# Nanobody design against an Lrp family transcriptional regulator

Target sequence: MKPIFVQLQCAPGKTYEVADALYATELISELYSTSGDYDLLLKIYVDSEEDIGKFINDHVASIPGIVRSLTTLTFRAF

Starting nanobody (VHH): EVQLVESGGGLVQAGGSLRLSCVASGITLSNRGMAWYRQPPGNERDWVATIRRRGTRYADSVKGRFTVSRDNAKNTLYLQMNSLEPEDTATYYCWDPSNSIWGQGTLVTVSS

Modelled complex:
């Protein structure tokens, strides 16, 4: 399994509740608050047979309070 | 098939109490992360509370008045709402983040 990374921009005042919802999925390997245009950075492992777009839409992007997201796929760990 | 069914909503006077139930089927609620949200008339769905294995968190607007609990034997999630105020008027939803499943909601109306 290879990790993917997702950056989330949350609506004002919603970052903690989005983080709680992400943890409640039990799918998140690592979750950090970040500076800049995004509020959260999460690392998840997705089964290689999964439709990554559907997985993110169903379990991450659907969480109330998210304004936008940026998904970064990975190819190789060094 | 996973289903969540809320009940217990209704009309209650300010200062009163209600307990909402969310009965789950197709999943076991024990140790599962679950949440309560509410949607006031004409507004967005707002977070109320999240229960996880490590503990429960509440929105500031309900902290001290609302309590989430679960009954594993009945596979039911509860929201005990005390000291209700008119601004608590909303349709209340339970949510299973792991499966991305929402209940159909139960309406709570708080009159002054």
């Amino acid at each position: 399994m290879k990790p993917i990374f997702v950056q989330l921009q949350c609506a004002p005042g919603k970052t903690y509740e989005v983080a709680d919802a992400l943890y409640a999925t039990e799918l998140i390997s690592e979750l950090y608050s970040t500076s800049g245009d995004y509020d959260l950075l999460l690392k998840i492992y997705v089964d290689s047979e999964e439709d990554i777009g559907k997985f993110i839409n169903d379990h991450v992007a659907s969480i109330p309070g998210i304004v936008r997201s940026l998904t970064t796929l990975t190819f190789r760990a060094f | 098939e996973v289903q969540l069914v809320e009940s217990g909503g209704g009309l209650v006077q300010a200062g009163g109490s209600l307990r909402l139930s969310c009965v789950a089927s197709g999943i076991t609620l024990s140790n599962r992360g679950m949440a309560w949200y509410r949607q006031p008339p004409g507004n967005e769905r707002d977070w109320v509370a999240t229960i996880r294995r490590r503990g429960t968190r509440y929105a500031d607007s309900v902290k001290g008045r609302f309590t989430v609990s679960r009954d594993n034997a009945k596979n039911t999630l509860y929201l005990q709402m005390n000291s209700l105020e008119p601004e608590d008027t909303a349709t209340y939803y339970c949510w299973d983040p792991s499966n991305s499943i929402w209940g159909q909601g139960t309406l709570v109306t708080v009159s002054s």

The target is a DNA-binding Lrp family transcriptional regulator from Rhizobiaceae, possibly a single domain of it. The site spans helical residues from Lys14 to Thr25 and from Asp58 to Ser62, plus the loop residues Glu26, Leu27, Ile63 and Pro64. It mixes acidic side chains with nonpolar surface.

All structures and effects below come from a structural model and, however plausible, have not been checked by experiment. Residues are numbered sequentially along each chain, without an antibody numbering scheme. Each design is built from and compared with the parent, the best sequence up to that point.

## 1. R32I

This replacement exchanges the charged Arg32 in CDR1 for a branched hydrocarbon. The starting nanobody has no reliable placement on the target, so Arg32 has no known partners. The predicted effect is negative. The variant cannot be placed either, leaving no contacts to explain the result.

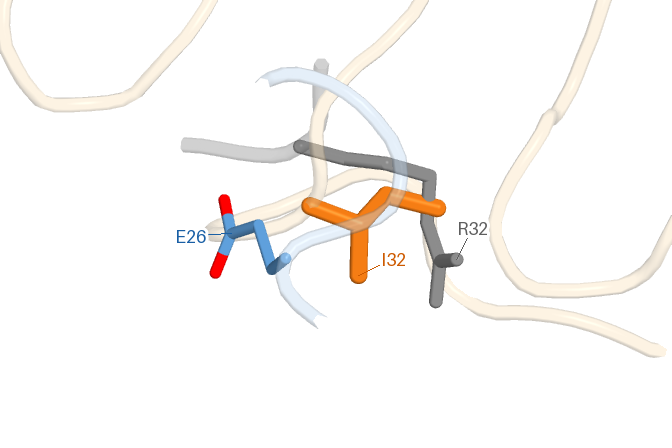
R32I near target Glu26, with the old side chain in gray, the new one in orange and target residues in blue. Dashes in these pictures mark polar contacts in a single prediction; the text goes by what most predictions agree on, which may be fewer bonds.

## 2. R32S/R57K

Arg32 becomes a small, polar serine, while Arg57 in CDR2 becomes lysine and stays positive. Neither arginine has defined contacts. The design is inferior by the score. Its position remains uncertain, and the two effects cannot be separated.

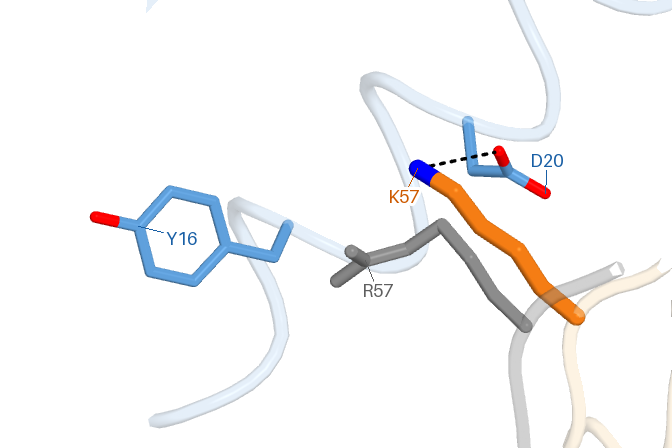
R57K with target Tyr16 and Asp20.

## 3. R52N/R54K

Two CDR2 arginines without established partners change, one to a neutral amide and one to lysine. Predicted affinity decreases. The model again settles on no binding mode, so the cause is unclear.

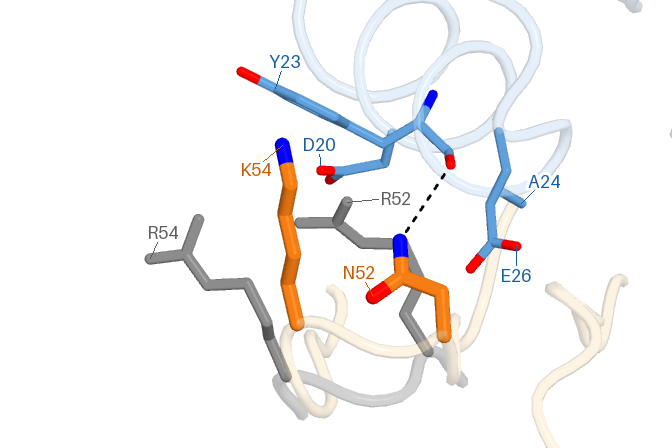
R52N/R54K with target Asp20, Tyr23, Ala24 and Glu26.

## 4. G33N/R53K

Gly33 in CDR1 gains an amide side chain, and Arg53 in CDR2 becomes lysine. Neither has assignable contacts in the parent.

The modelled interface improves greatly, and this design becomes the parent. The nanobody now has a defined position, with Asn33 resting on target Ala24 and hydrogen bonding to its backbone and to target Glu26. Lys53 makes no persistent contact. A short amide gripping the end of the helix plausibly anchors the complex, although the gain belongs to the pair.

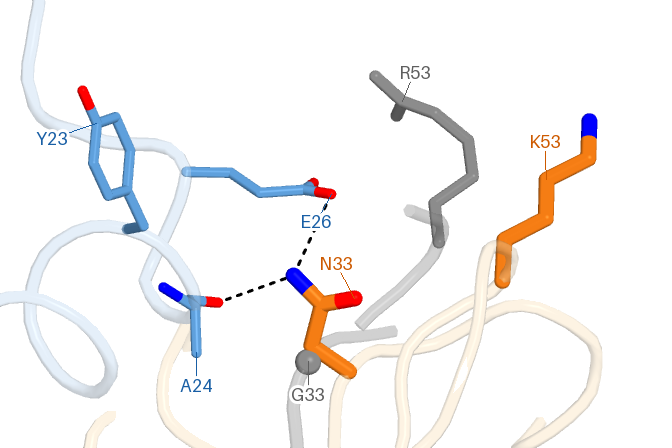
G33N/R53K with target Tyr23, Ala24 and Glu26.

## 5. S98R

Ser98 in CDR3, which only grazes target Ala24, Thr25, Leu27 and His59, becomes a long, positive arginine.

Predicted affinity increases, and S98R is carried forward. Arg98 lightly touches target Thr25, Glu26, Leu27 and His59, while the nanobody's Asn33 loses its hydrogen bond to Glu26. These contacts do little to explain the gain, but a positive charge near Glu26 may help.

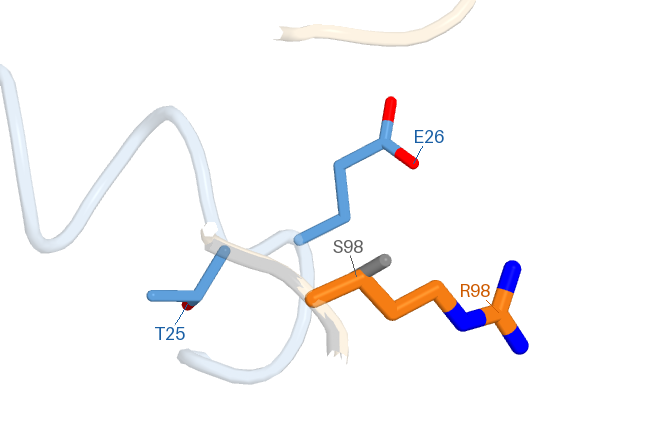
S98R with target Thr25 and Glu26.

## 6. R57Q/S100T

Arg57, which forms a salt bridge with target Asp20, becomes neutral glutamine. Ser100 in CDR3, which hydrogen bonds to the backbone of target Asp58 and lies against His59, becomes threonine.

The design is inferior by the score. Thr100 keeps the serine's contacts, adding packing on Asp58 and a hydrogen bond to His59, and Asn33 regains its bond to target Glu26. Gln57, however, only brushes Asp20. The lost charge pair may outweigh the additions.

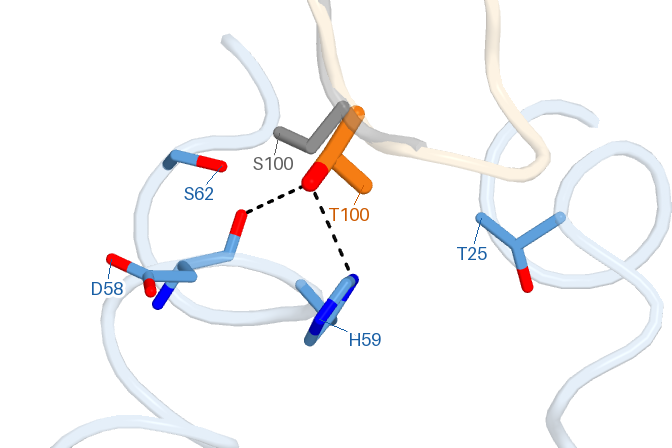
S100T with target Thr25, Asp58, His59 and Ser62.

## 7. W95L/S100H

Trp95 in CDR3 covers target Ala21 and Ile63 and is reduced to leucine. Ser100, beside target Asp58 and His59, grows to histidine.

The modelled interface deteriorates sharply. His100 retains the bond to the Asp58 backbone, packs against that residue instead of His59 and hydrogen bonds to target Ser62. The Arg98 backbone also bonds to His59. Leu95 has no lasting contact, suggesting that it is too short to reach the nonpolar patch the indole covered.

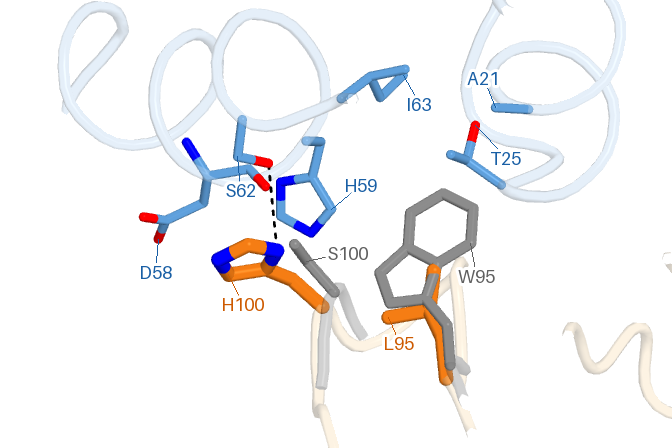
W95L/S100H with target Ala21, Thr25, Asp58, His59, Ser62 and Ile63.

## 8. N33G/S100G

Glycine replaces both Asn33, bonded to the backbone of target Ala24, and Ser100, bonded to that of target Asp58.

The predicted effect is strongly negative. Both bonds vanish, and the glycines only skim the surface. Arg98 gains contacts with target Thr25, Leu27 and His59, but nanobody Arg45, Asp46 and Thr50 lose theirs with target Pro64, Lys14 and Asp20, respectively. Removing the polar anchors probably lets the whole nanobody shift.

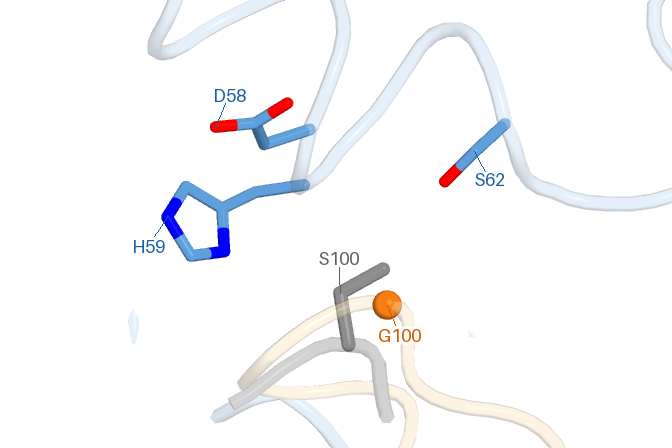
S100G with target Asp58, His59 and Ser62.

## 9. R98K/S100R

Arg98, in light contact with target Thr25 to Leu27 and His59, becomes lysine. Arginine takes the place of Ser100 against target Asp58 and His59.

Predicted affinity decreases steeply, and the complex loses its defined arrangement. Arginine may be too bulky for the serine's place, though the lysine could also contribute.

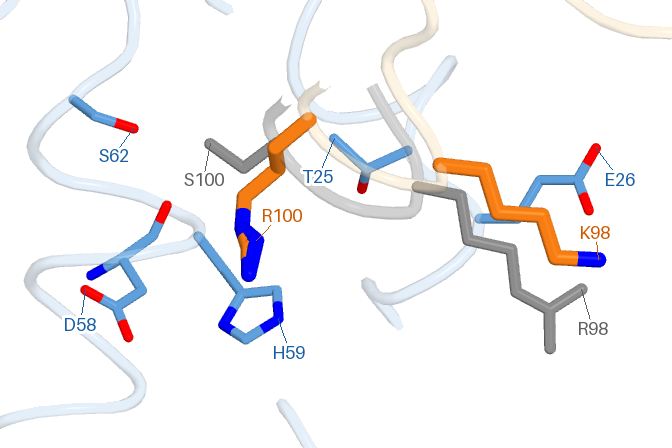
R98K/S100R with target Thr25, Glu26, Asp58, His59 and Ser62.

## 10. R52F/R57K

Arg52 and Arg57 in CDR2 both form salt bridges with target Asp20. The first becomes aromatic and the second remains positive.

This design is superior by the score and becomes the parent. Phe52 lies on target Tyr23 and Ala24, while Lys57 packs against Asp20 and keeps the salt bridge. Nanobody Lys53 gains a salt bridge with target Glu26, and Thr50 loses its hydrogen bond to Asp20. One cation may be enough for Asp20, freeing position 52 to cover nonpolar surface. R57K was also part of the inferior design 2, so its own contribution is uncertain.

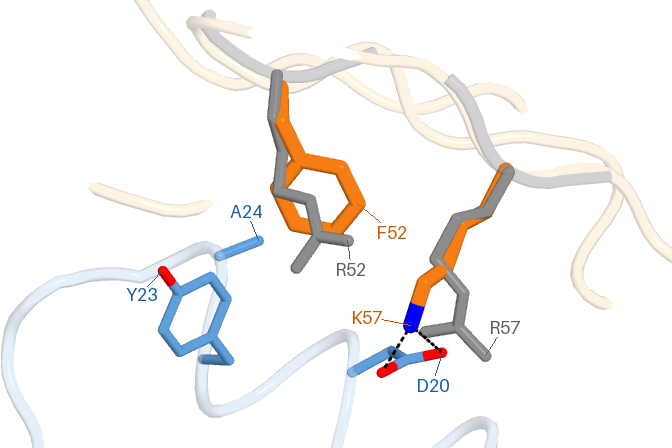
R52F/R57K with target Asp20, Tyr23 and Ala24.

## 11. N33P/R98P

Proline replaces Asn33, on target Ala24, and Arg98. In the current parent, Arg98 forms a salt bridge with target Glu26 and a backbone hydrogen bond to His59.

The predicted effect is large and negative, with no dependable placement remaining. Proline offers neither a hydrogen bond donor nor a charge, and its rigid ring may distort both loops.

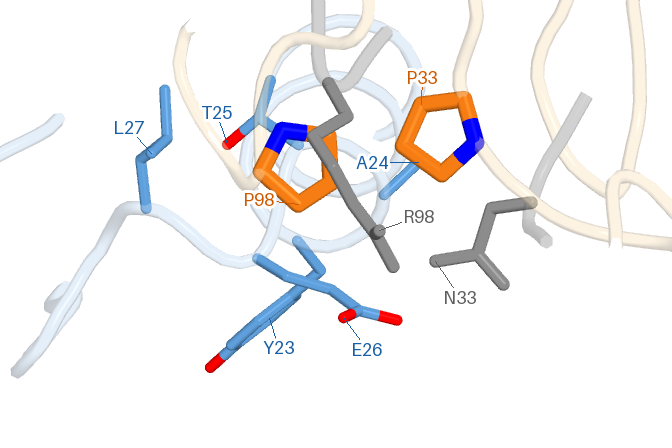
N33P/R98P with target Tyr23, Ala24, Thr25, Glu26 and Leu27.

## 12. N33I/R98K

Isoleucine replaces Asn33 at target Ala24, and lysine replaces Arg98 at target Glu26 and His59.

The modelled interface deteriorates markedly. Ile33 still packs on Ala24 but cannot bond to its backbone. Lys98 keeps the salt bridge and loses the His59 bond. Nanobody Phe52 also leaves Ala24, and Lys53 parts from Glu26. Packing and charge alone seem unable to stand in for the hydrogen bonds.

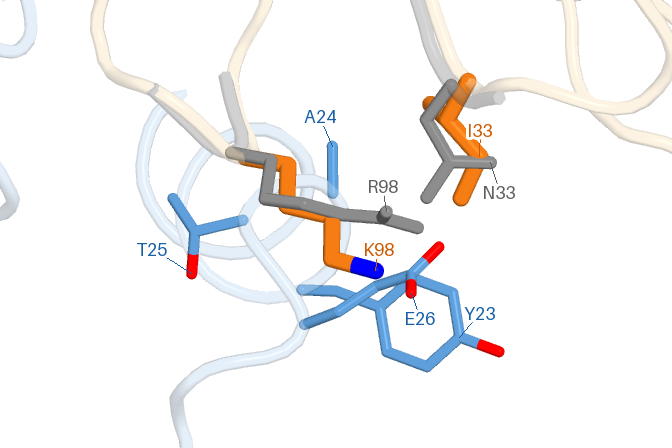
N33I/R98K with target Tyr23, Ala24, Thr25 and Glu26.

## 13. N33Y/R98L

Asn33, bonded to target Ala24, becomes a large tyrosine. Arg98, paired with target Glu26, becomes nonpolar leucine.

The design is far inferior by the score, and the model cannot position it reliably. The ring may crowd the helix, while leucine cannot supply the salt bridge.

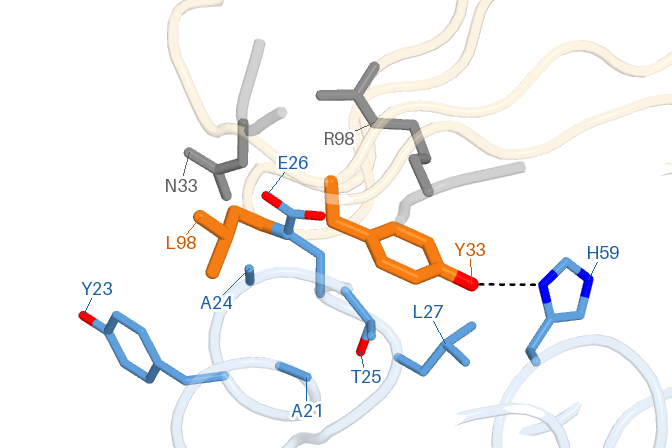
N33Y/R98L with target Ala21, Tyr23, Ala24, Thr25, Glu26, Leu27 and His59.

## 14. K53R/S100G

Lys53, now paired with target Glu26, returns to arginine. Ser100, which contacts target Asp58 and His59, loses its side chain.

Predicted affinity decreases greatly, and the binding mode becomes uncertain. Since position 53 stays positive, the missing serine hydroxyl is a plausible cause, consistent with design 8 but not tested alone.

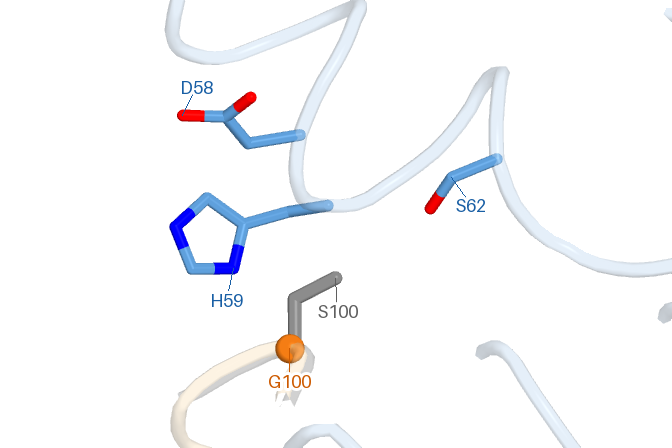
S100G laid onto the parent's pose, with target Asp58, His59 and Ser62.

## 15. N33G/K53R

Asn33, on target Ala24, and Lys53, on target Glu26, both revert to their starting residues.

The modelled interface deteriorates severely. Arg53 preserves the salt bridge, but Gly33 hardly reaches Ala24. Nanobody Phe52, Trp95 and Arg98 gain packing on target Asp20, Pro64 and Leu27, respectively. Meanwhile Arg45 leaves target Pro64, Pro97 leaves Thr25, and Ser100 loses its bond to Asp58. This rearrangement supports the idea that Asn33 holds the nanobody in register.

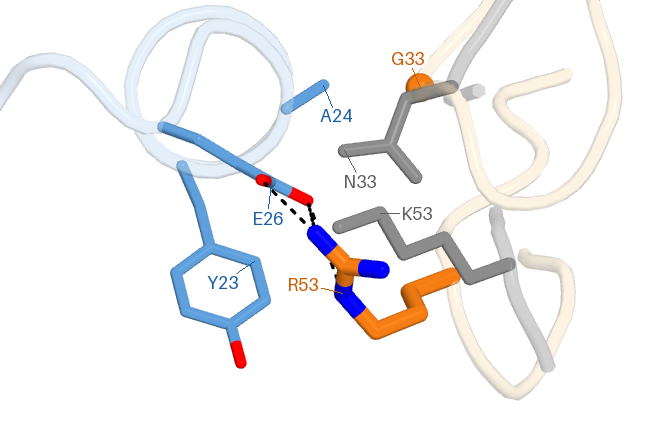
N33G/K53R with target Tyr23, Ala24 and Glu26.

## 16. N33Q/F52I

Asn33, bonded to target Ala24, is lengthened by one methylene. Phe52, lying on target Tyr23 and Ala24, becomes isoleucine.

The predicted effect is heavily negative, and no well-defined complex remains. Glutamine may overshoot the backbone, and isoleucine may cover the helix less well than a flat ring. Either could be responsible.

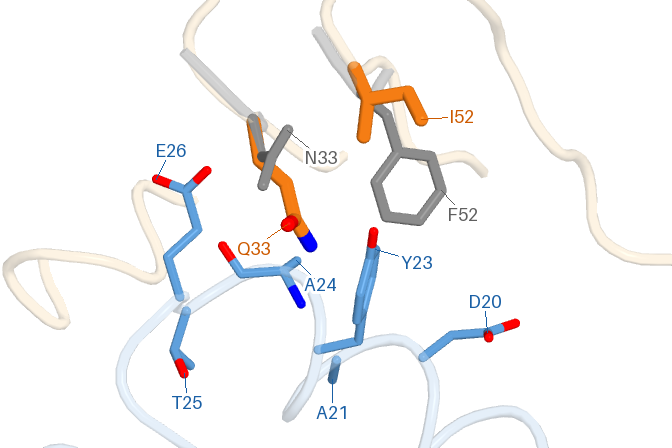
N33Q/F52I laid onto the parent's pose, with target Asp20, Ala21, Tyr23, Ala24, Thr25 and Glu26.

## The best design and what the target favors

The best is design 10, carrying G33N/R52F/R53K/R57K/S98R: EVQLVESGGGLVQAGGSLRLSCVASGITLSNRNMAWYRQPPGNERDWVATIFKRGTKYADSVKGRFTVSRDNAKNTLYLQMNSLEPEDTATYYCWDPRNSIWGQGTLVTVSS

It is far superior to the start by the score, although its modelled interface is only moderately confident.

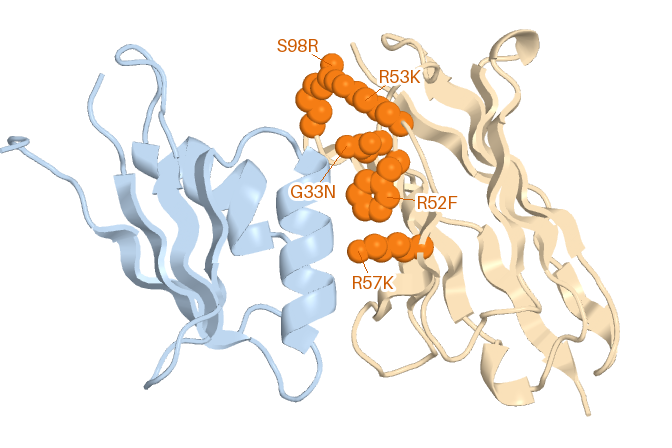
The final complex, with the target in pale blue, the nanobody in pale orange and side chains that differ from the start as orange spheres.

The predictions favor small polar side chains where the nanobody meets the target's backbone: Asn33 for Ala24 and Ser100 for Asp58. They also favor positive charges facing the acidic residues, with Lys57 at target Asp20, and Lys53 and Arg98 at target Glu26.

Aromatic rings suit the nonpolar surface, with Phe52 on target Tyr23 and Ala24, and Trp95 on target Ala21 and Ile63. Nanobody Pro97 adds packing on Ala24 and Thr25. In the framework, Tyr37, Arg45 and Trp102 surround target Pro64, and Trp47 rests on target Glu17. None of these last five positions was varied.

The predictions argue against glycine, proline or larger residues at nanobody position 33, and against glycine or bulky residues at 100. They also disfavor neutralizing 57, replacing Arg98 even with lysine, and exchanging the rings at 52 and 95 for aliphatic side chains. Apart from S98R, the evidence at these positions comes from paired replacements, so each individual preference remains an inference.